Reshaping a nanobody interface against a Planktothrix serta protein

A surface that sets carboxylates beside aromatic and aliphatic side chains poses a chemical problem: a binder has to cover the nonpolar groups while compensating any charges it takes out of water. Such a site, mostly helical, was offered by this target, a Sigma-70, region 4 family protein from Planktothrix serta.

Target sequence, possibly a single domain of the protein: MWDEVESLLQPGQLAGNYRVKEPLIKASLYKNLGWAYFELDQNERAKQYLLCSIEESNDRAAPYCLLAQIQEEEGDNLGAKAAWQNCLNYDSKQSRTYKEPWVWPELEIWRVMAYAYLNRSSN

Starting nanobody: QVQLVESGGGLVQSGDSLRLSCTASGRISLFISAGWYRQAPGKRRELVADITIDGSTNYADSVKGRFTISRDNTKDTVYLQMNSLKPEDTAVYYCNARRFSKSGDYWGKGTQVTVSS

Predicted starting complex, target first:
Amino acid sequence: MWDEVESLLQPGQLAGNYRVKEPLIKASLYKNLGWAYFELDQNERAKQYLLCSIEESNDRAAPYCLLAQIQEEEGDNLGAKAAWQNCLNYDSKQSRTYKEPWVWPELEIWRVMAYAYLNRSSN
Amino acid sequence: QVQLVESGGGLVQSGDSLRLSCTASGRISLFISAGWYRQAPGKRRELVADITIDGSTNYADSVKGRFTISRDNTKDTVYLQMNSLKPEDTAVYYCNARRFSKSGDYWGKGTQVTVSS
């Protein structure tokens, strides 16, 4: 399963002569790969794909919300703070994200996690 | 990887108060919920109180009005304030925390609370 998704993201390799070129489609696929590896507790590979997702489209909340959780686990407080802030900023700034009929239930949970983390630094 | 460490248990008299603490070795903000369970000898482990990441709380009927759960994210700690203790509250109290991601359910080793008449 994951190997098939990874092959779709490789340059010049795809079913037929197509390859994934659209930044938003690539960003979504990278985010899903990163999310899957995160759930499998493979944090280094998860981070690599989440950063690839952000490189393709840097204005989506989900990759930052996932990256923030990894950075919290690793004790990277500066990284986690920045990622949680971007998680909140792009969720609230992206009307396109709310345009789709599906709203991520995970995004609501991640928003609450971001507030919990960021409010601890009010000290 | 994550460890939960309880403290604050002990022997007290009926009517006394105790405060239990549960400190996570990682960030408590990674958990969707945290709480306290207790198990008396010969009984099943039962929920005492929990707090979700949004601050919502839930209490067993037997402790409502006497026990208060709270969370301090700056200390990665969940507290159980136990007032008006009764001999029936005698049990080992276990901290529990649950992650949304990675399907984690974590337990502390427990702390004994004994309430004498």
């Amino acid at each position: 399963m994951w190997d098939e998704v990874e092959s779709l993201l490789q340059p010049g390799q795809l079913a037929g002569n197509y390859r994934v070129k659209e930044p938003l489609i690539k960003a979504s696929l990278y985010k899903n790969l990163g999310w899957a590896y995160f759930e499998l507790d493979q944090n280094e590979r998860a981070k690599q794909y989440l950063l690839c997702s952000i490189e393709e489209s840097n204005d989506r909340a989900a990759p930052y919300c996932l990256l923030a959780q990894i950075q919290e686990e690793e004790g990277d407080n500066l990284g986690a703070k920045a990622a949680w802030q971007n998680c909140l900023n792009y969720d609230s700034k992206q009307s396109r994200t709310y345009k789709e009929p599906w709203v991520w239930p995970e995004l609501e949970i991640w928003r609450v996690m971001a507030y919990a983390y960021l409010n601890r630094s009010s000290n | 990887q994550v460890q939960l460490v309880e403290s604050g248990g002990g022997l007290v008299q009926s009517g006394d108060s105790l405060r239990l603490s549960c400190t996570a070795s990682g960030r408590i903000s990674l958990f969707i919920s945290a709480g306290w369970y207790r198990q008396a000898p010969g009984k099943r482990r039962e929920l005492v109180a929990d707090i979700t990441i949004d601050g919502s709380t839930n209490y067993a009927d037997s402790v409502k009005g006497r026990f208060t759960i709270s969370r301090d994210n700056t200390k990665d700690t969940v507290y159980l304030q136990m007032n008006s203790l009764k001999p029936e509250d005698t049990a080992v109290y276990y901290c529990n925390a649950r992650r949304f991601s990675k399907s984690g359910d974590y337990w502390g080793k427990g702390t004994q609370v004994t309430v004498s008449s």

Residues are numbered sequentially along each chain, without an antibody scheme. All structures and outcomes here were predicted by computation, and none was checked by experiment.

At the start, the binder's CDR3 loop met the target around Phe38, Asp41 and Glu73, CDR2 lay against target Val112, Met113 and Ala116, and CDR1 reached target Glu72. Binder framework residues Asn73, Thr74 and Asp76 engaged target Arg120. Each round made substitutions in the template, meaning the best binder design up to that point.

1. The substitution p.Ser101Thr in CDR3 was favored by the calculation. Serine had rested against target Phe38 and hydrogen-bonded to Gln69. Threonine kept these contacts, packed against target Trp35, Gln69 and Trp110, and added a hydrogen bond to Trp110 and a backbone one to Trp35. Its extra methyl group probably filled space among the rings while the hydroxyl stayed available. Nearby, a backbone hydrogen bond to target Glu39 passed from binder Lys102 to Ser103, and Lys102 lost its bond to target Asn43. Thr101 entered the template.

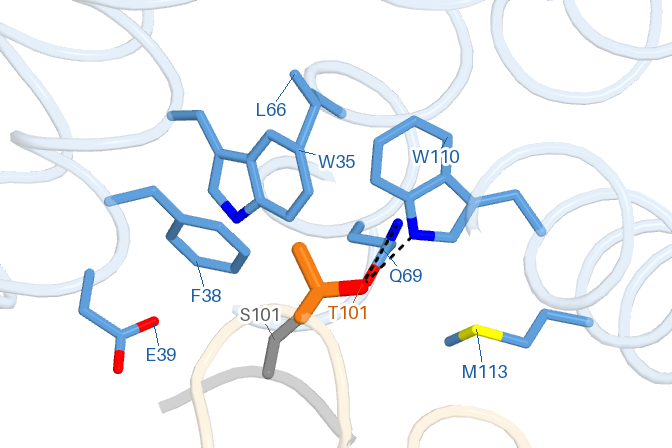
Close-up of p.Ser101Thr, with the old side chain gray, the new one orange, and target residues including Trp35, Phe38, Gln69 and Trp110 blue. In every panel, a dashed line is a polar contact in that particular model; the description keeps to bonds found in a majority of the models.

2. With p.Arg99His in CDR3, the design ranked far worse than the template. Arginine had formed a salt bridge with target Glu73. Histidine is shorter and mostly uncharged at neutral pH, so it probably could not sustain that pairing, although the variant could not be placed reliably enough to tell. Arg99 stayed.

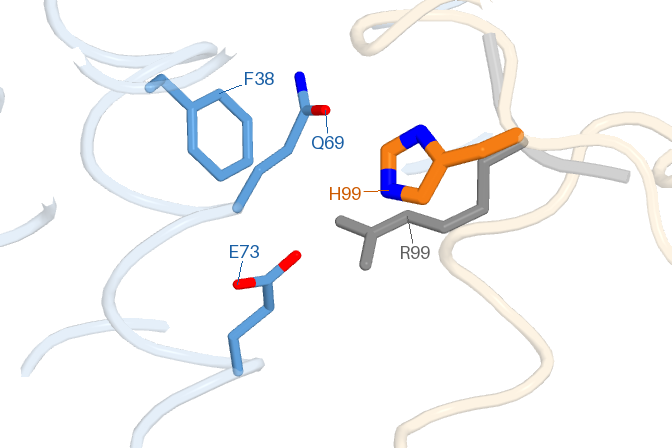
The p.Arg99His substitution beside target Phe38, Gln69 and Glu73.

3. Also in CDR3, p.Lys102His was predicted to destabilize the complex greatly. Lysine had packed against target Phe38 and Asp41 and formed salt bridges with Asp41 and Glu73. No trustworthy arrangement emerged for the variant, but a compact, largely neutral ring seemed a poor substitute for a flexible chain with a charged tip.

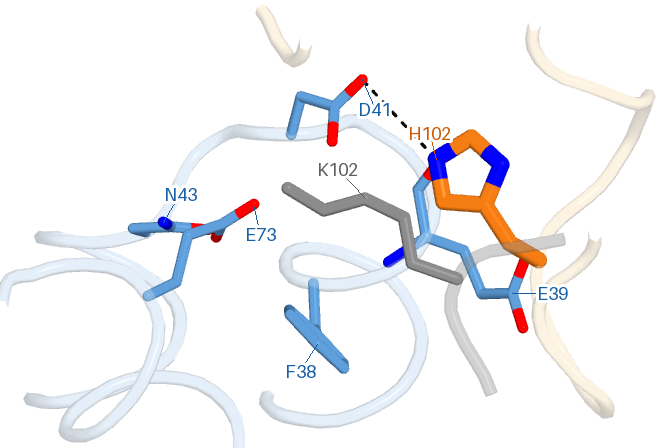
The p.Lys102His substitution among target Phe38, Asp41, Asn43 and Glu73.

4. The CDR2 substitution p.Ile53Asp was strongly disfavored by the calculation. Isoleucine had lain on the nonpolar patch of target Val112, Met113 and Ala116. The variant's placement was uncertain, but a carboxylate there would presumably have shed water without gaining a charged partner. The template kept Ile53.

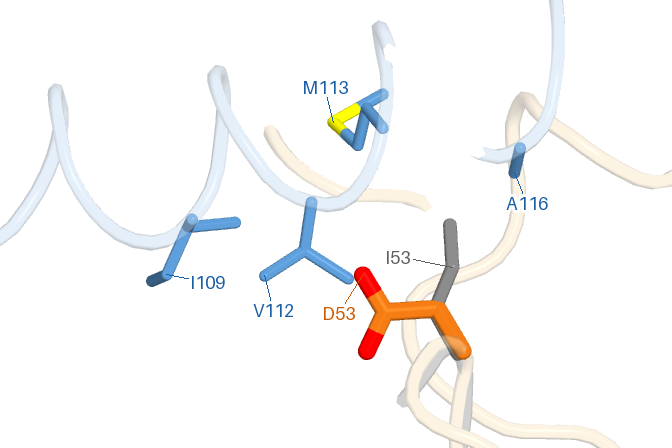
The p.Ile53Asp variant overlaid on the template's pose, near target Val112, Met113 and Ala116.

5. The variant carrying p.Lys102Arg was predicted to bind much more weakly, and its contacts could not be assigned with confidence. Arginine preserved the positive charge that lysine had offered target Asp41 and Glu73, so charge alone was apparently insufficient. Its broad, flat guanidinium group may have fitted poorly where the small ammonium group had sat.

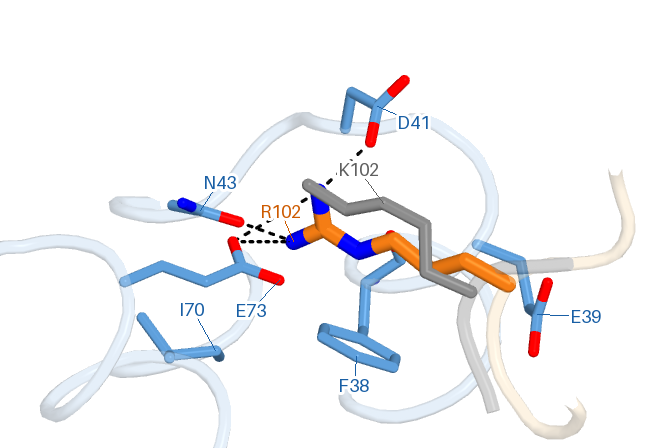
The p.Lys102Arg substitution with target Phe38, Asp41, Ile70 and Glu73.

6. At the same position, p.Lys102Leu ranked far worse and gave no dependable binding geometry. Leucine could in principle have imitated lysine's hydrocarbon contact with target Phe38, but it had nothing to offer Asp41 or Glu73. Both its neutrality and its branched shape may have counted against it. Lys102 remained.

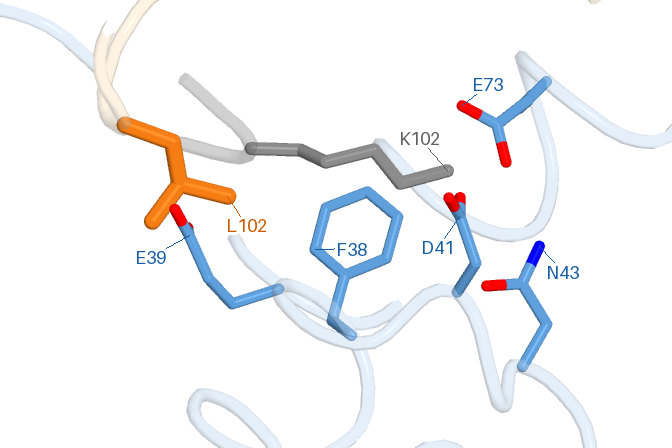
The p.Lys102Leu variant superimposed on the template's pose, with target Phe38, Asp41 and Glu73.

7. Together, p.Ser29Pro in CDR1 and p.Ile53Met in CDR2 were heavily disfavored by the calculation. In the template, Ser29 hydrogen-bonded to target Glu72 and touched Ala116 and Tyr117, while Ile53 covered the patch around target Val112. Proline lacks a hydroxyl and constrains the backbone, and methionine is more flexible than isoleucine. Either could have been responsible, and the modelled complex was too uncertain to say more. Neither was kept.

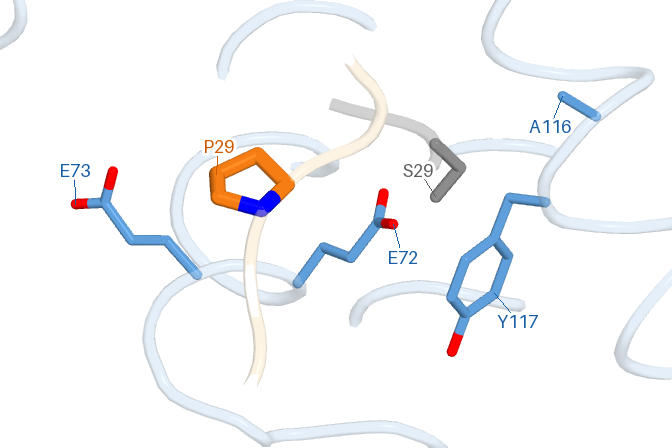
The p.Ser29Pro substitution laid onto the template's pose, near target Glu72, Glu73, Ala116 and Tyr117.

8. The CDR3 substitution p.Arg99Asp was predicted to destabilize the complex severely. It put a negative charge where arginine had paired with target Glu73. Repulsion was plausible, though no reliable structure showed it. Since histidine had also fared badly, loss of the salt bridge was the simplest shared explanation.

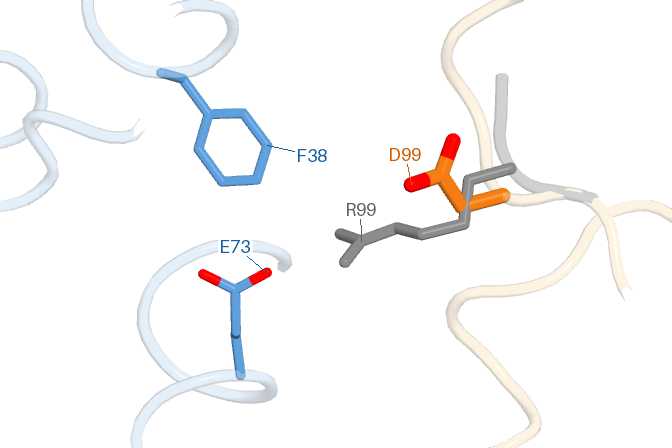
The p.Arg99Asp variant overlaid on the template's pose, beside target Phe38 and Glu73.

9. Combining p.Ser33Thr in CDR1 with p.Gly104Arg in CDR3 gave a design predicted to bind more tightly. Position 33 made no lasting target contact before or after. Gly104 had made none either, whereas arginine formed salt bridges with target Glu39 and Asp41 and hydrogen-bonded to the Glu39 backbone. Binder Arg27 also gained a salt bridge with target Glu72 and left the like charge of target Arg120, while binder Ser29 lost its bond to Glu72. The new charge pairs were a plausible cause, but this round could not separate the substitutions. Both were carried forward.

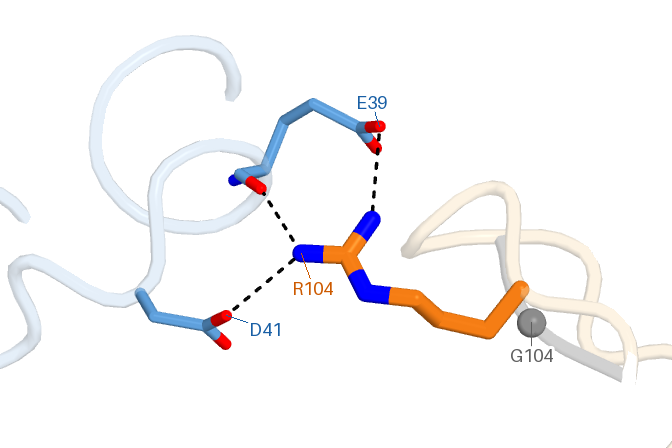
The p.Gly104Arg substitution with target Glu39 and Asp41.

10. The pair p.Leu30Lys in CDR1 and p.Arg104His in CDR3 ranked far worse than the updated template, with no convincing placement on the target. Leu30 had by then been resting on target Met113, an unpromising neighbor for a charge. Histidine probably also gave up the salt bridges to target Glu39 and Asp41. The share of each substitution remained unknown.

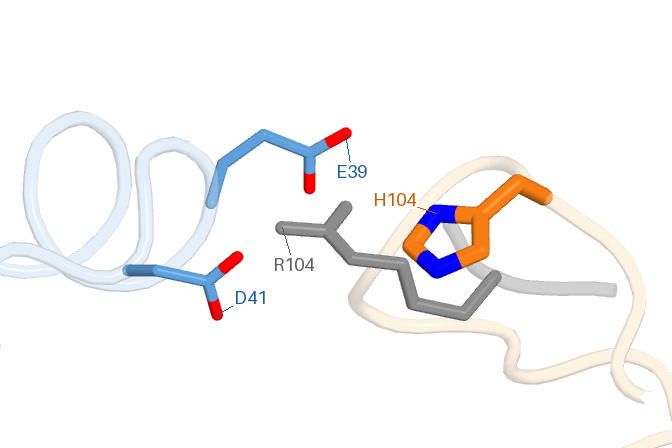
The p.Arg104His substitution with target Glu39 and Asp41.

11. Within CDR3, p.Thr101Trp together with p.Arg104His was strongly disfavored by the calculation, and the new contacts were unresolved. Thr101 had nestled among target Trp35, Phe38, Gln69 and Trp110, where an indole ring may have been too bulky. Because the arginine that paired with target Glu39 and Asp41 was also gone, tryptophan could not be singled out. The template was unchanged.

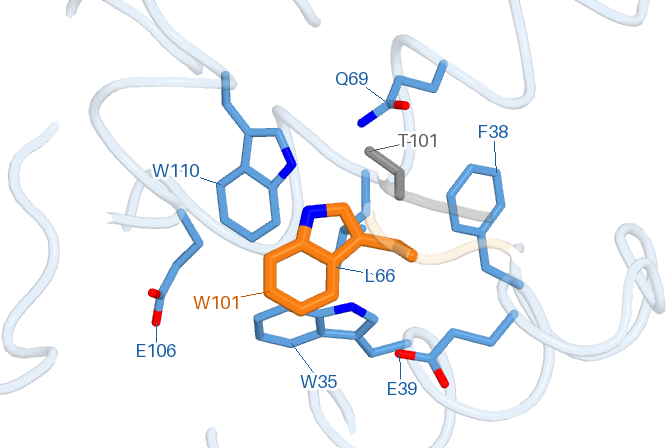
The p.Thr101Trp substitution among target Trp35, Phe38, Gln69 and Trp110.

12. In CDR2, p.Asp54Phe was predicted to stabilize the complex. Aspartate had leaned on target Trp104, whereas phenylalanine lay against target Glu108, Ile109 and Val112. The ring probably helped by covering nonpolar helix surface, and removing a negative charge near Glu108 may have contributed too. Phe54 joined the template.

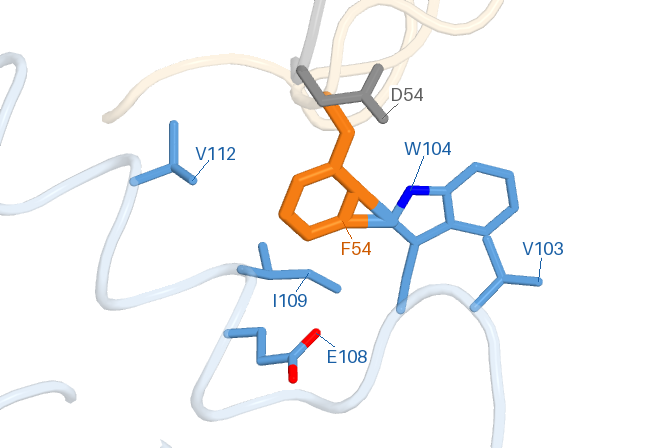
The p.Asp54Phe substitution near target Trp104, Glu108, Ile109 and Val112.

13. The reversion p.Arg104Gly in CDR3 ranked far worse. Glycine kept none of arginine's bonds to target Glu39 and Asp41. Binder Lys102 gained some contact with those acids, but Thr101 lost its hold on target Trp35 and its packing against Trp110. Since binder Thr33 was still present, this round isolated the value of Arg104, which may also have steadied the rest of the loop. Arginine was retained.

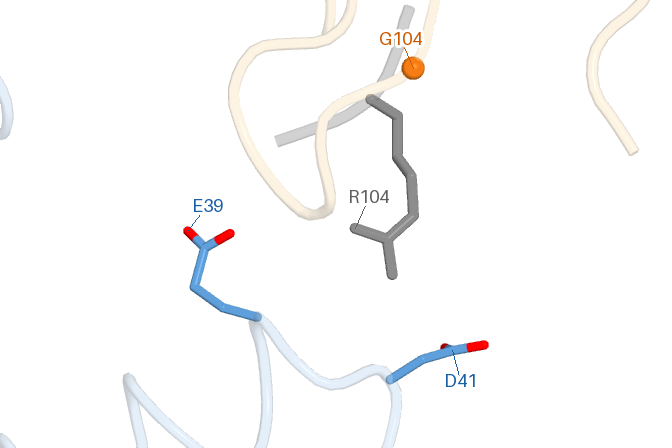
The p.Arg104Gly substitution with target Glu39 and Asp41.

14. With p.Ser29Phe in CDR1, the nanobody was predicted to bind far more weakly. Serine had only grazed target Gln69, Glu72 and Met113, and phenylalanine found no consistent partner. Binder Ile28 gained contact with target Arg120, while binder Thr101 lost its contacts with target Trp35 and its packing on Gln69. The large ring may have shifted the nanobody enough to disturb another loop. Ser29 stayed.

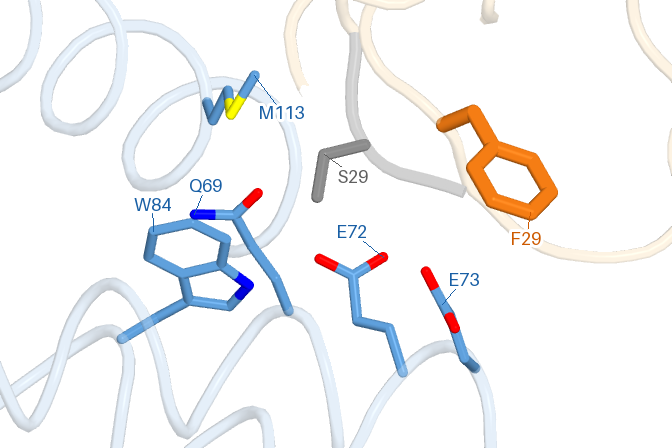
The p.Ser29Phe substitution near target Gln69, Glu72, Trp84 and Met113.

15. The CDR3 substitution p.Lys102Ala was sharply disfavored by the calculation. Alanine merely brushed target Phe38 and Glu39, and the salt bridges to Asp41 and Glu73 disappeared. Binder Arg104 also lost its bonds to target Glu39. Taken with histidine, arginine and leucine, this suggested that the position needed both the charge and the slender shape of lysine.

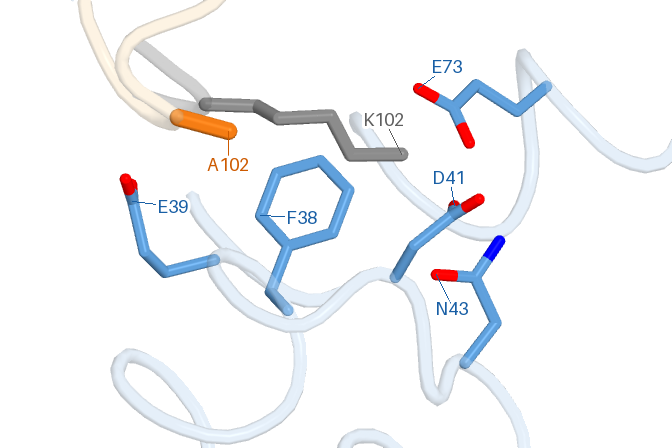
The p.Lys102Ala substitution among target Phe38, Glu39, Asp41 and Glu73.

16. With p.Phe100Tyr in CDR3, the design ranked about level with the template. Phenylalanine had contacted target Trp35, Glu106, Ile109 and Trp110, and tyrosine kept all but Trp110. The added hydroxyl gained no hydrogen bond to the target, so the shared ring probably did the work. Phe100 was left in place.

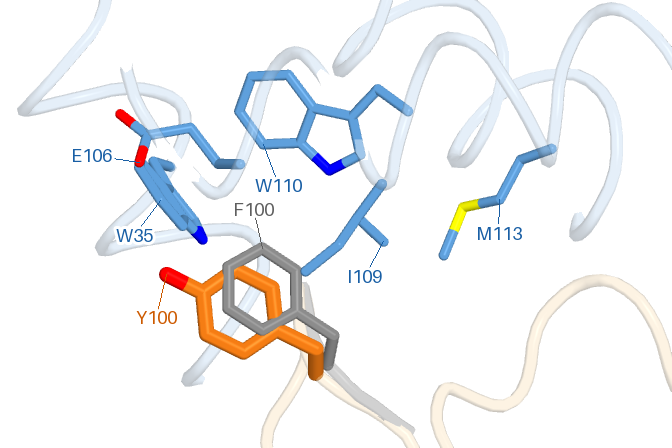
The p.Phe100Tyr substitution among target Trp35, Glu106, Ile109 and Trp110.

The best design overall was the template from round 12, carrying p.Ser33Thr, p.Asp54Phe, p.Ser101Thr and p.Gly104Arg. It ranked far better than the starting nanobody, and its interface was predicted with moderate confidence.

Final nanobody: QVQLVESGGGLVQSGDSLRLSCTASGRISLFITAGWYRQAPGKRRELVADITIFGSTNYADSVKGRFTISRDNTKDTVYLQMNSLKPEDTAVYYCNARRFTKSRDYWGKGTQVTVSS

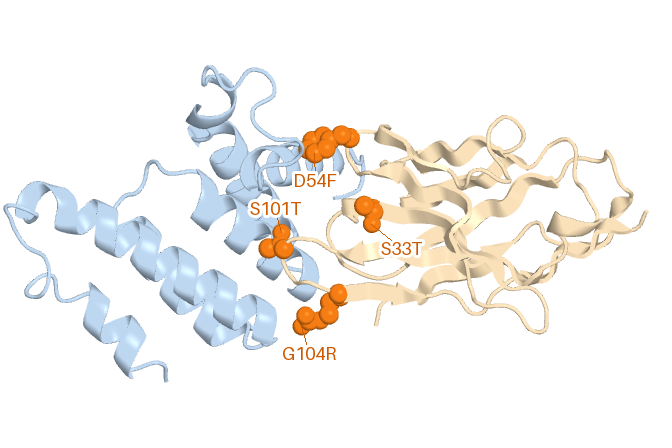
The whole final complex, with the target pale blue, the binder pale orange and the side chains that differ from the start as orange spheres.

Against this target, the predictions favored a CDR3 that combined positive charges with close packing. Binder Arg99 paired with target Glu73, Lys102 with target Asp41 and Glu73, and Arg104 with target Glu39 and Asp41. Among these charges, binder position 101 was best served by threonine, which could both pack and hydrogen-bond beside target Trp35, Gln69 and Trp110. Position 100 accepted either phenylalanine or tyrosine. In CDR2, the predictions favored hydrophobic Ile53 and Phe54 over the helix bearing target Val112. Binder framework residues Asn73 and Asp76 held target Arg120 but were never varied, and binder Thr33 had no demonstrated role of its own.

The predictions disfavored removing or reversing those CDR3 charges, and even exchanging Lys102 for arginine. They also argued against an acid at binder position 53 or 54, facing the nonpolar patch, and against a bulky ring at position 29, where light contact did not mean that any side chain would do.